# A helical minibinder against a bacterial glyoxalase-like protein

The starting design is an 88-residue helical minibinder that lays its last helix, helix 5, across the strands of a bacterial glyoxalase-like domain-containing protein. Helix 3 sits at one edge of this site, and helix 4 reaches the loops on the other side.

Target sequence: MASAIHSSRDVIIRTDAWAEAVGFYGTVLGLPVTHRSETLVGFETGSFCLYVEKGPEHGPVFDFLVANVQAEKHRLVAAGCVVIEENAAIPHCYLRDPYGVVFNLGKVPAAC

Starting design: VDEALDRYAGKHGSVSPEEFEFLKRRLRRILRRFGLESDFRNFARYANPRIMDEFLENLRENIEAFEGSPDLFRRYLSNYIRYARRAQ

Here is the predicted structure of the unmutated complex.
Amino acid sequence: MASAIHSSRDVIIRTDAWAEAVGFYGTVLGLPVTHRSETLVGFETGSFCLYVEKGPEHGPVFDFLVANVQAEKHRLVAAGCVVIEENAAIPHCYLRDPYGVVFNLGKVPAAC
Amino acid sequence: VDEALDRYAGKHGSVSPEEFEFLKRRLRRILRRFGLESDFRNFARYANPRIMDEFLENLRENIEAFEGSPDLFRRYLSNYIRYARRAQ
């Protein structure tokens, strides 16, 4: 029996204007930085972590955690979701639901 | 990069030391070429051994694609940074 879907605290955007976006969230909105590296900056917003990635404009993407990504992908597509971006090597699986919300299917993190 | 991977190396029972060293060399080259050493250091600090196992296995399976595409590898590493942080 499949577990109930839960969200992680992640919301992800991607932008070619990365340095400007990082400055906007960090300075204009005043959000504290929780992770900074060459390809990714994470900001604490209170209820969620906003991650800003380099790359072609995309997002926001919510992050739903599931036990089996491929099984849930098939179930959700049958229920009306559309795969909008998928790559097994990354991996990621981005869906858009029938109401316009974009989310990743992520697997439940391995315990320590 | 080598320090992080050396801490992990003591957990490999099934791959030869030569195979692991070869993978380390290719990863090091990718990270240097794409300017992502700091991203990997952060990932390695966050990751537990199971997550590092998964990272290295997927890296091995896709190493040629990653060597050929900086954008693909950046997304790969960003994905694993978030994955490791979720597990903390």

All structures here are computed, and every gain, loss or tie is likewise an estimate, with nothing measured. Each mutant is compared with the parent sequence, meaning the best design up to that point. Substitutions are always in the binder.

## The target's Ile90 loop and the binder's central helices

What happens with tyrosine in place of Asn79? The mutant is a better predicted binder and becomes the parent sequence. In helix 5, the asparagine touches target Ile90 and hydrogen-bonds to the backbone of target Ile90 and Pro91. Tyrosine keeps the Pro91 bond and spreads across target Ile90, Pro91 and His92, so broader cover of this loop probably outweighs the lost bond.

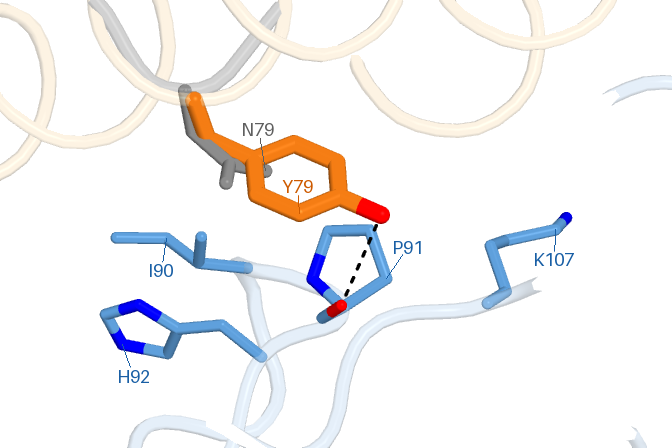
Tyrosine (orange, new) in place of Asn79 (gray, old), with target Ile90, Pro91, His92 and Lys107 in blue. These views use one predicted model apiece and draw its polar contacts as dashes; only those that persist from model to model count as bonds in the text.

What comes of arginine in place of Ser38, methionine in place of Arg50 and aspartate in place of Leu72? Computed binding goes down. Arg38 forms a salt bridge with target Glu38, and position 50 still only grazes target Ala110. Asp72 hydrogen-bonds to target Asn87 but gives up leucine's contact with target Ile90. Losing that nonpolar contact may be the cost, though the substitutions are not separated.

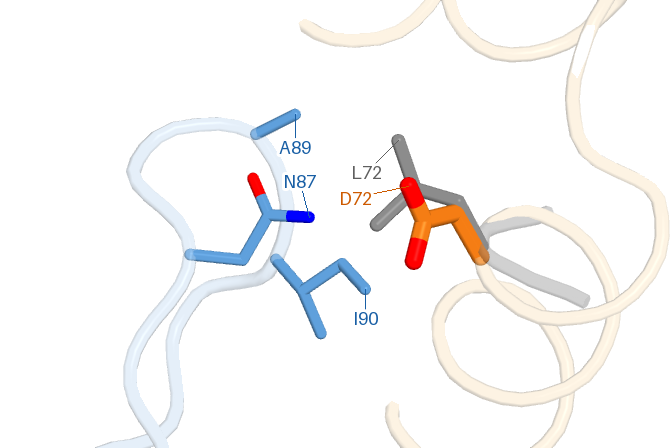
Aspartate in place of Leu72, with target Asn87, Ala89 and Ile90.

Does lysine in place of Glu57 matter? Computed binding is essentially unchanged, and the parent sequence stays. Neither side chain at this helix 4 position keeps in touch with the target, which likely explains why reversing the charge does so little.

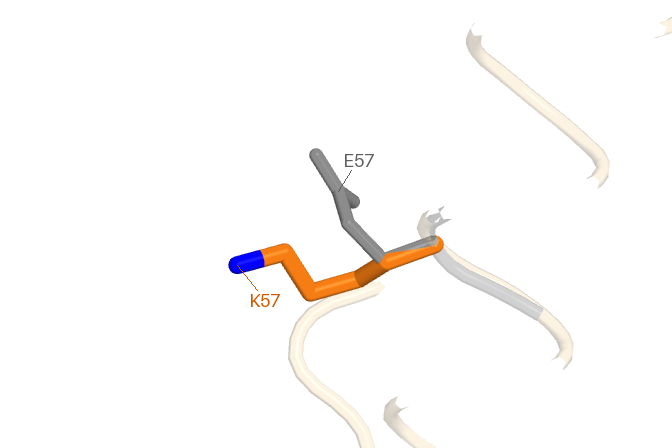
Lysine in place of Glu57, with no target residue near enough to show.

How does helix 5 take serine in place of Arg74, methionine in place of Tyr76 and alanine in place of Ser78? The result is a predicted gain, and all three are carried forward. Ser74 and Met76 only brush target Thr39 and Ile90, respectively, where their larger predecessors rested. Ala78 trades a hydrogen bond to target Glu53 for nonpolar contact with target Leu40. Smaller side chains may let the helix settle more closely, but no single substitution can take the credit.

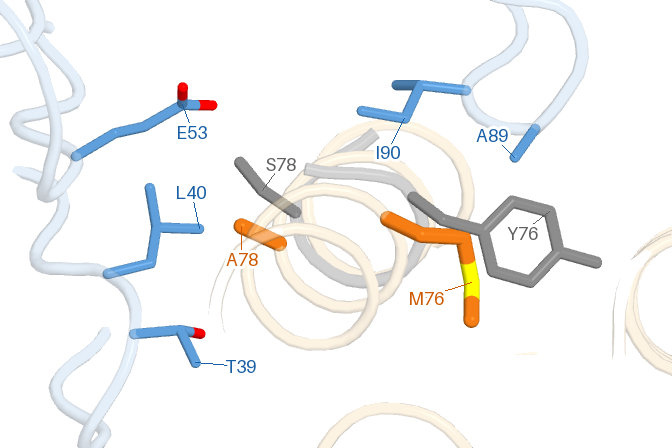
Alanine in place of Ser78 and methionine in place of Tyr76, with target Thr39, Leu40, Glu53, Ala89 and Ile90.

What about glutamate in place of Arg50, arginine in place of Ser74 and phenylalanine in place of Met76? This mutant is a poorer predicted binder. Arg74 regains target Thr39, while Phe76 sits as loosely as methionine beside target Ala89 and Ile90. Glu50 leaves target Ala110, and the binder's Asn48 and Asn58 lose their hydrogen bonds to the target backbone, any of which could contribute.

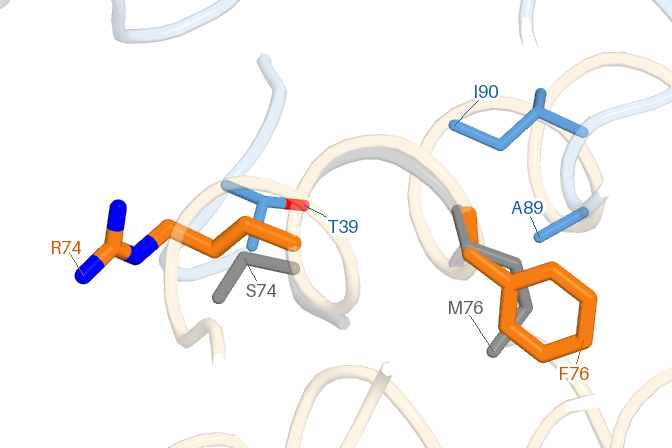
Phenylalanine in place of Met76 and arginine in place of Ser74, with target Thr39, Ala89 and Ile90.

## The target's His35 strand and Ala89 turn

What does serine in place of Asn42 do? Computed binding goes up, and the serine joins the parent sequence. The asparagine, in helix 3, lies against target His35, whereas the shorter serine hardly reaches it. No new contact appears to explain the gain.

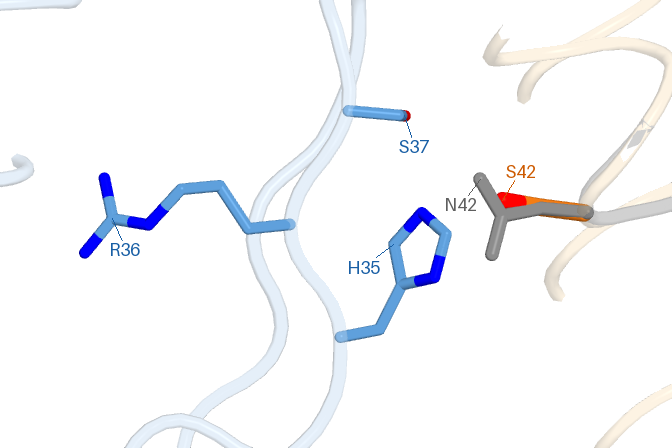
Serine in place of Asn42, with target His35, Arg36 and Ser37.

And aspartate in place of Asn58? It brings a large predicted loss. From helix 4, the asparagine hydrogen-bonds to the backbone of target Ala89, while aspartate merely skims target Pro91. The two are similar in shape, but aspartate is charged and lacks the amide's hydrogen-bond donor, which this loop probably needs. The binder's Tyr79 and Arg82 lose contacts too.

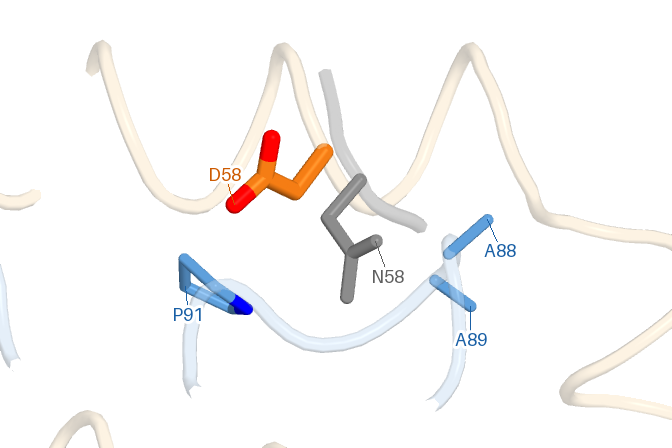
Aspartate in place of Asn58, with target Ala88, Ala89 and Pro91.

What follows from aspartate in place of Phe66, phenylalanine in place of Leu72 and asparagine in place of Tyr79? Together they make a poorer predicted binder. Phe72 preserves leucine's contacts with target Ala89 and Ile90, but Asp66 leaves target Ala89 and Asn79 cannot reach target His92. Undoing the earlier tyrosine substitution is one likely cause, and losing the ring at position 66 may be another.

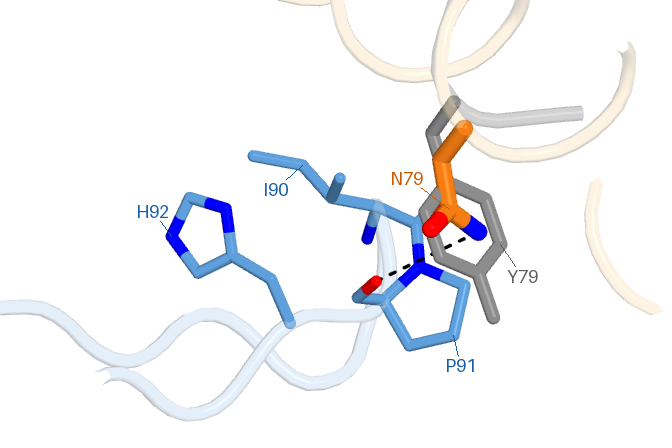
Asparagine in place of Tyr79, with target Ile90, Pro91 and His92.

Is anything different with lysine in place of Gly35? Computed binding holds level, and the glycine is retained. This binder loop position has only glancing contact with target Glu38 either way, and the added positive charge forms no salt bridge.

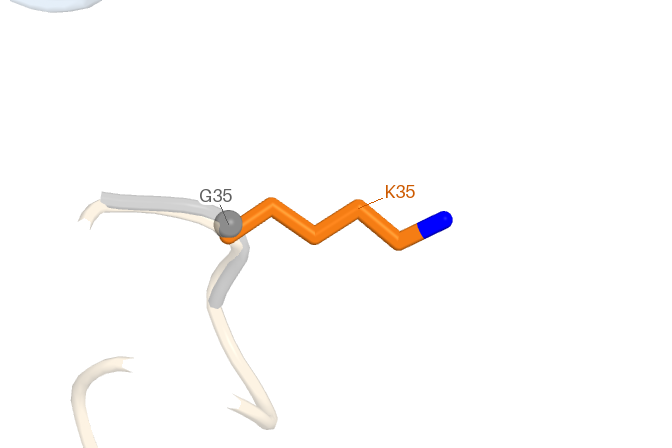
Lysine in place of Gly35, with no target residue near enough to show.

## The end of helix 5 and the target's sheet

How does valine in place of Arg85 fare? Computed binding goes down sharply. The arginine lies along target Thr34 and His35, hydrogen-bonding to both the backbone and side chain of Thr34 and to target Tyr51. Valine, short and nonpolar, just brushes Tyr51, and the binder's Tyr46 also lets go of target His35. This strand edge seems to need a long hydrogen-bond donor.

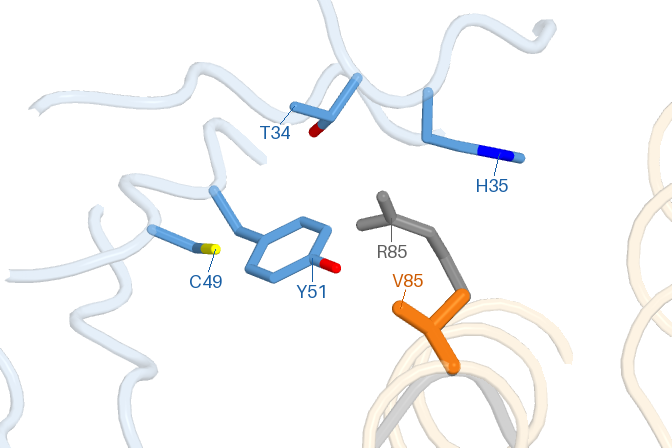
Valine in place of Arg85, with target Thr34, His35, Cys49 and Tyr51.

What is the effect of threonine in place of Ser74, tyrosine in place of Arg82 and alanine in place of Arg85? The mutant is a much poorer predicted binder. Thr74 meets target Thr39. Tyr82 still covers target Ile12 and Tyr51 but loses target Leu40 and the salt bridge to target Glu53. Ala85, like valine, makes none of arginine's hydrogen bonds, which alone might account for the drop.

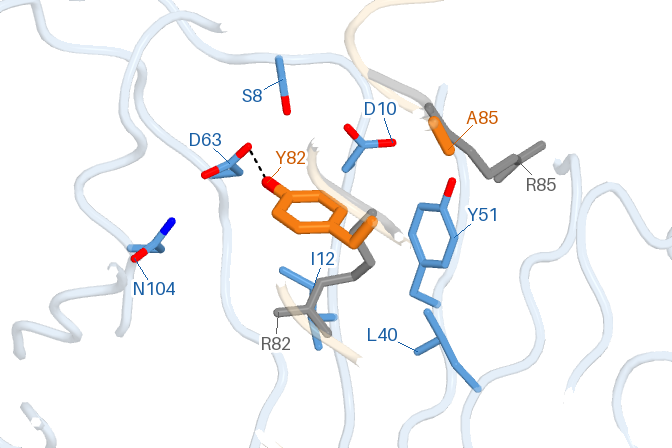
Tyrosine in place of Arg82 and alanine in place of Arg85, with target residues including Ile12, Leu40 and Tyr51.

What if the binder has histidine in place of Leu72, glutamine in place of Arg82 and phenylalanine in place of Ala87? There is no clear predicted gain or loss, and none is kept. His72 holds target Ile90 but not Ala89. Gln82 loses target Ile12 and replaces the salt bridge to target Glu53 with a hydrogen bond. Phe87 extends beyond target Pro109 to Leu65 and Val108, so new contacts may be offsetting weakened ones.

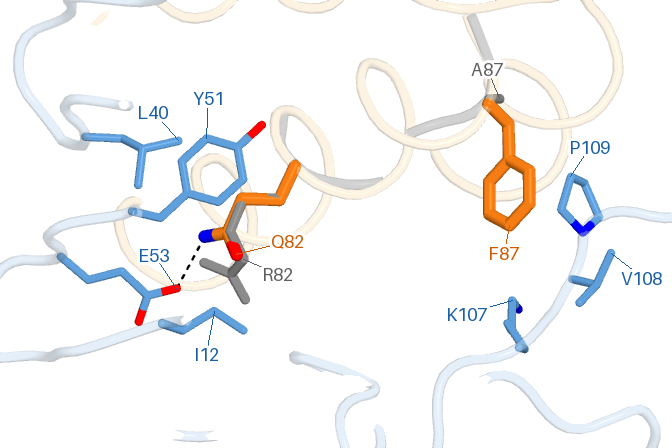
Glutamine in place of Arg82 and phenylalanine in place of Ala87, with target residues including Tyr51, Glu53, Val108 and Pro109.

## Around the rim of the site

Where do phenylalanine in place of Val15, aspartate in place of Asn58 and arginine in place of Ser74 lead? They lead to a predicted loss. Position 15 stays clear of the target, and Arg74 leans on target Thr39. Asp58 again forfeits the backbone bond to target Ala89, making it the likeliest cause. The contacts do not show why the loss is milder than with that aspartate alone.

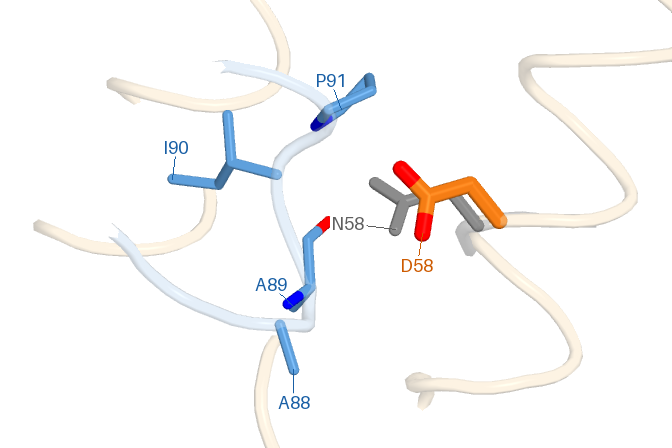
Aspartate in place of Asn58, with target Ala88, Ala89, Ile90 and Pro91.

Does isoleucine in place of Leu36 make a difference? Yes, computed binding goes down. The leucine in helix 3 rests against target Thr39, while isoleucine only skims target Glu38, and the binder's Tyr46 parts from target His35. As both side chains are nonpolar and equal in size, isoleucine's branching near the backbone probably fits less well.

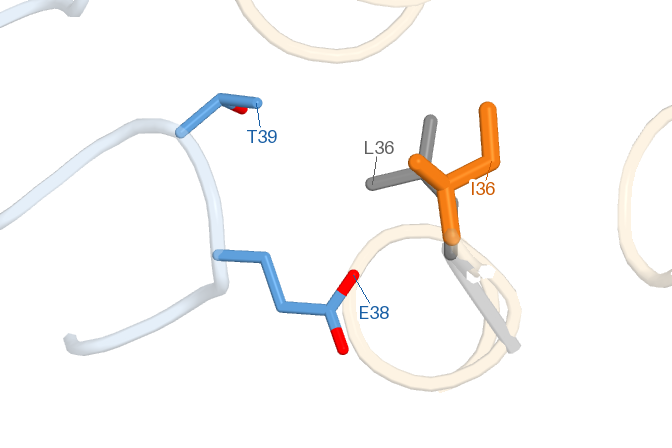
Isoleucine in place of Leu36, with target Glu38 and Thr39.

What results from leucine in place of Tyr46, tyrosine in place of Phe66 and glutamate in place of Arg82? The predicted loss is large, and the model cannot place the mutant reliably, so its contacts are unknown. In the parent sequence, Tyr46 hydrogen-bonds to target His35, Phe66 covers target Ala89 and Arg82 pairs with target Glu53. Leucine cannot form that hydrogen bond and glutamate might repel Glu53, but the blame cannot be apportioned.

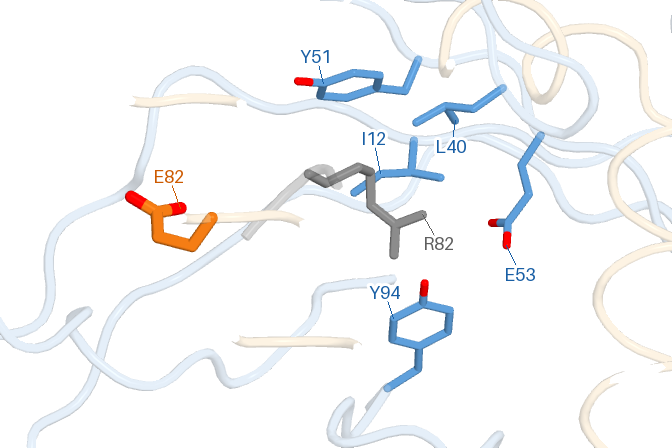
Glutamate in place of Arg82, laid onto the parent's pose, with target Ile12, Leu40, Tyr51, Glu53 and Tyr94.

What changes with threonine in place of Asn48? Computed binding stays about the same, and the asparagine remains. From a binder loop, it hydrogen-bonds to the backbone of target Ala110 and touches target Cys112. Threonine keeps only a faint contact with Cys112, suggesting that this link to the target's tail contributes little.

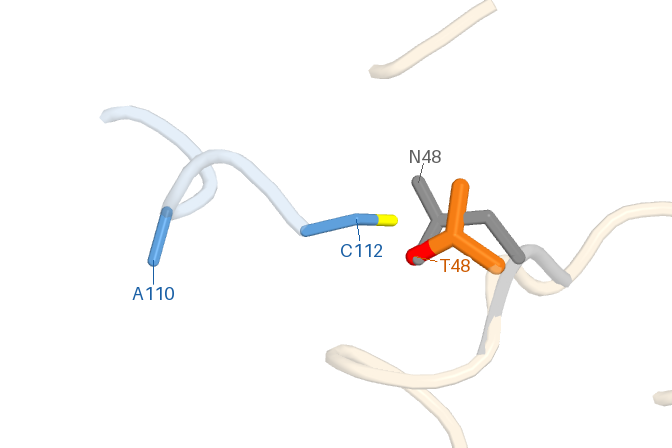
Threonine in place of Asn48, with target Ala110 and Cys112.

How do alanine in place of Leu36, arginine in place of Tyr46 and glutamate in place of Pro49 work out? They give a far poorer predicted binder. The original residues meet target Thr39, His35 and Cys112, respectively, and none of the replacements holds a lasting contact. The binder's Asp39 also loses hydrogen bonds to target Ser37 and Thr39, so helix 3 appears to loosen as a whole.

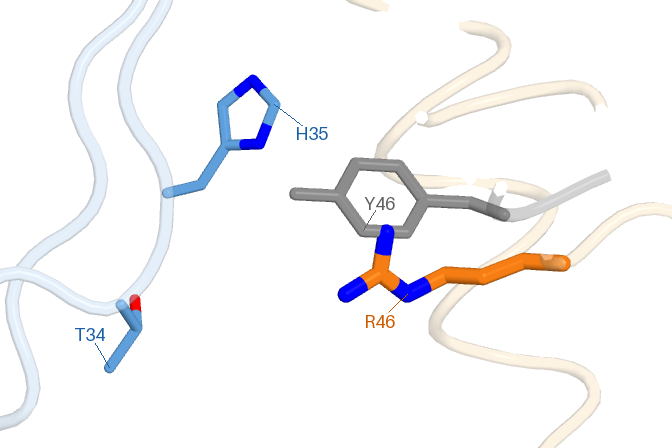
Arginine in place of Tyr46, with target Thr34 and His35.

What about glutamate in place of Tyr83? Computed binding goes down. The tyrosine in helix 5 lies against target Lys107 and Pro109. Glutamate could in principle pair with that lysine, but it makes no stable contact, and the lysine's salt bridge with binder Glu54 disappears too. A broad ring seems to suit this patch better than a charge.

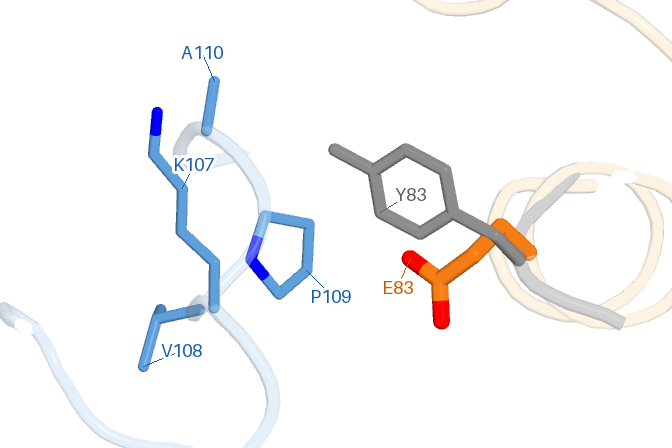
Glutamate in place of Tyr83, with target Lys107, Val108, Pro109 and Ala110.

And glutamine in place of Phe66? This is a large predicted loss, with no trustworthy placement of the mutant on the target. The phenylalanine in helix 4 sits against target Ala89. A polar amide may cover that nonpolar spot poorly or unsettle the binder's own helices, but there are no new contacts to judge by.

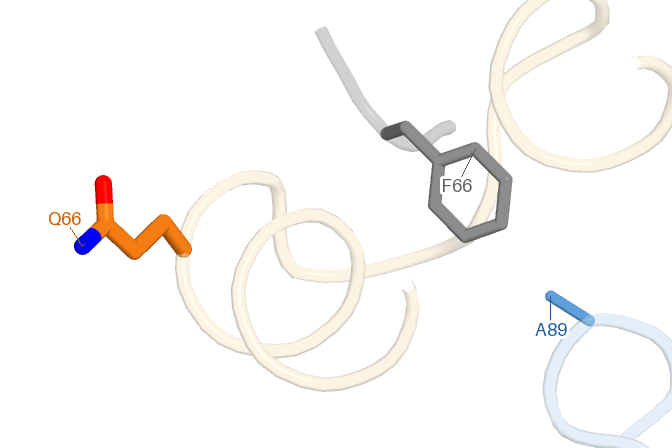
Glutamine in place of Phe66, laid onto the parent's pose, with target Ala89.

## The whole interface

The best design carries Ser42, Ser74, Met76, Ala78 and Tyr79. It is a far better predicted binder than the starting design, and its interface is modelled with confidence.

Final design: VDEALDRYAGKHGSVSPEEFEFLKRRLRRILRRFGLESDFRSFARYANPRIMDEFLENLRENIEAFEGSPDLFSRMLAYYIRYARRAQ

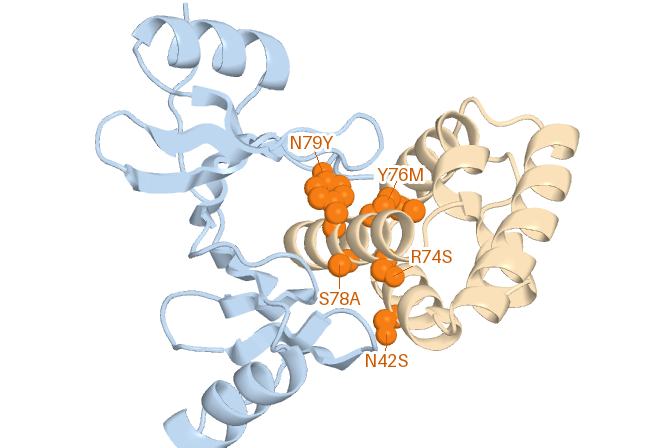
The final complex, with the target pale blue, the binder pale orange and side chains that differ from the start as orange spheres.

Along the target's Ala89 to His92 loop, the predictions favor tyrosine at binder position 79, phenylalanine at 66 and a hydrogen-bond donor, asparagine, at 58. On the sheet they favor arginine at 85, reaching target Thr34 and Tyr51, and tyrosine at 83, against target Lys107 and Pro109. Position 82 does well with a long donor for target Glu53, either arginine or, in one combination, glutamine.

In helix 3, the predictions prefer leucine at 36 against target Thr39 and serine over asparagine at 42. Tyr46 on target His35 and the smaller set of Ser74, Met76 and Ala78 also look worth keeping, though that evidence comes from combined substitutions. Binder positions 35, 48 and 57 tolerate the replacements tried.

The substitutions to avoid, on these predictions, are acids at 58 or 83, glutamine at 66, isoleucine at 36 and short nonpolar side chains at 85.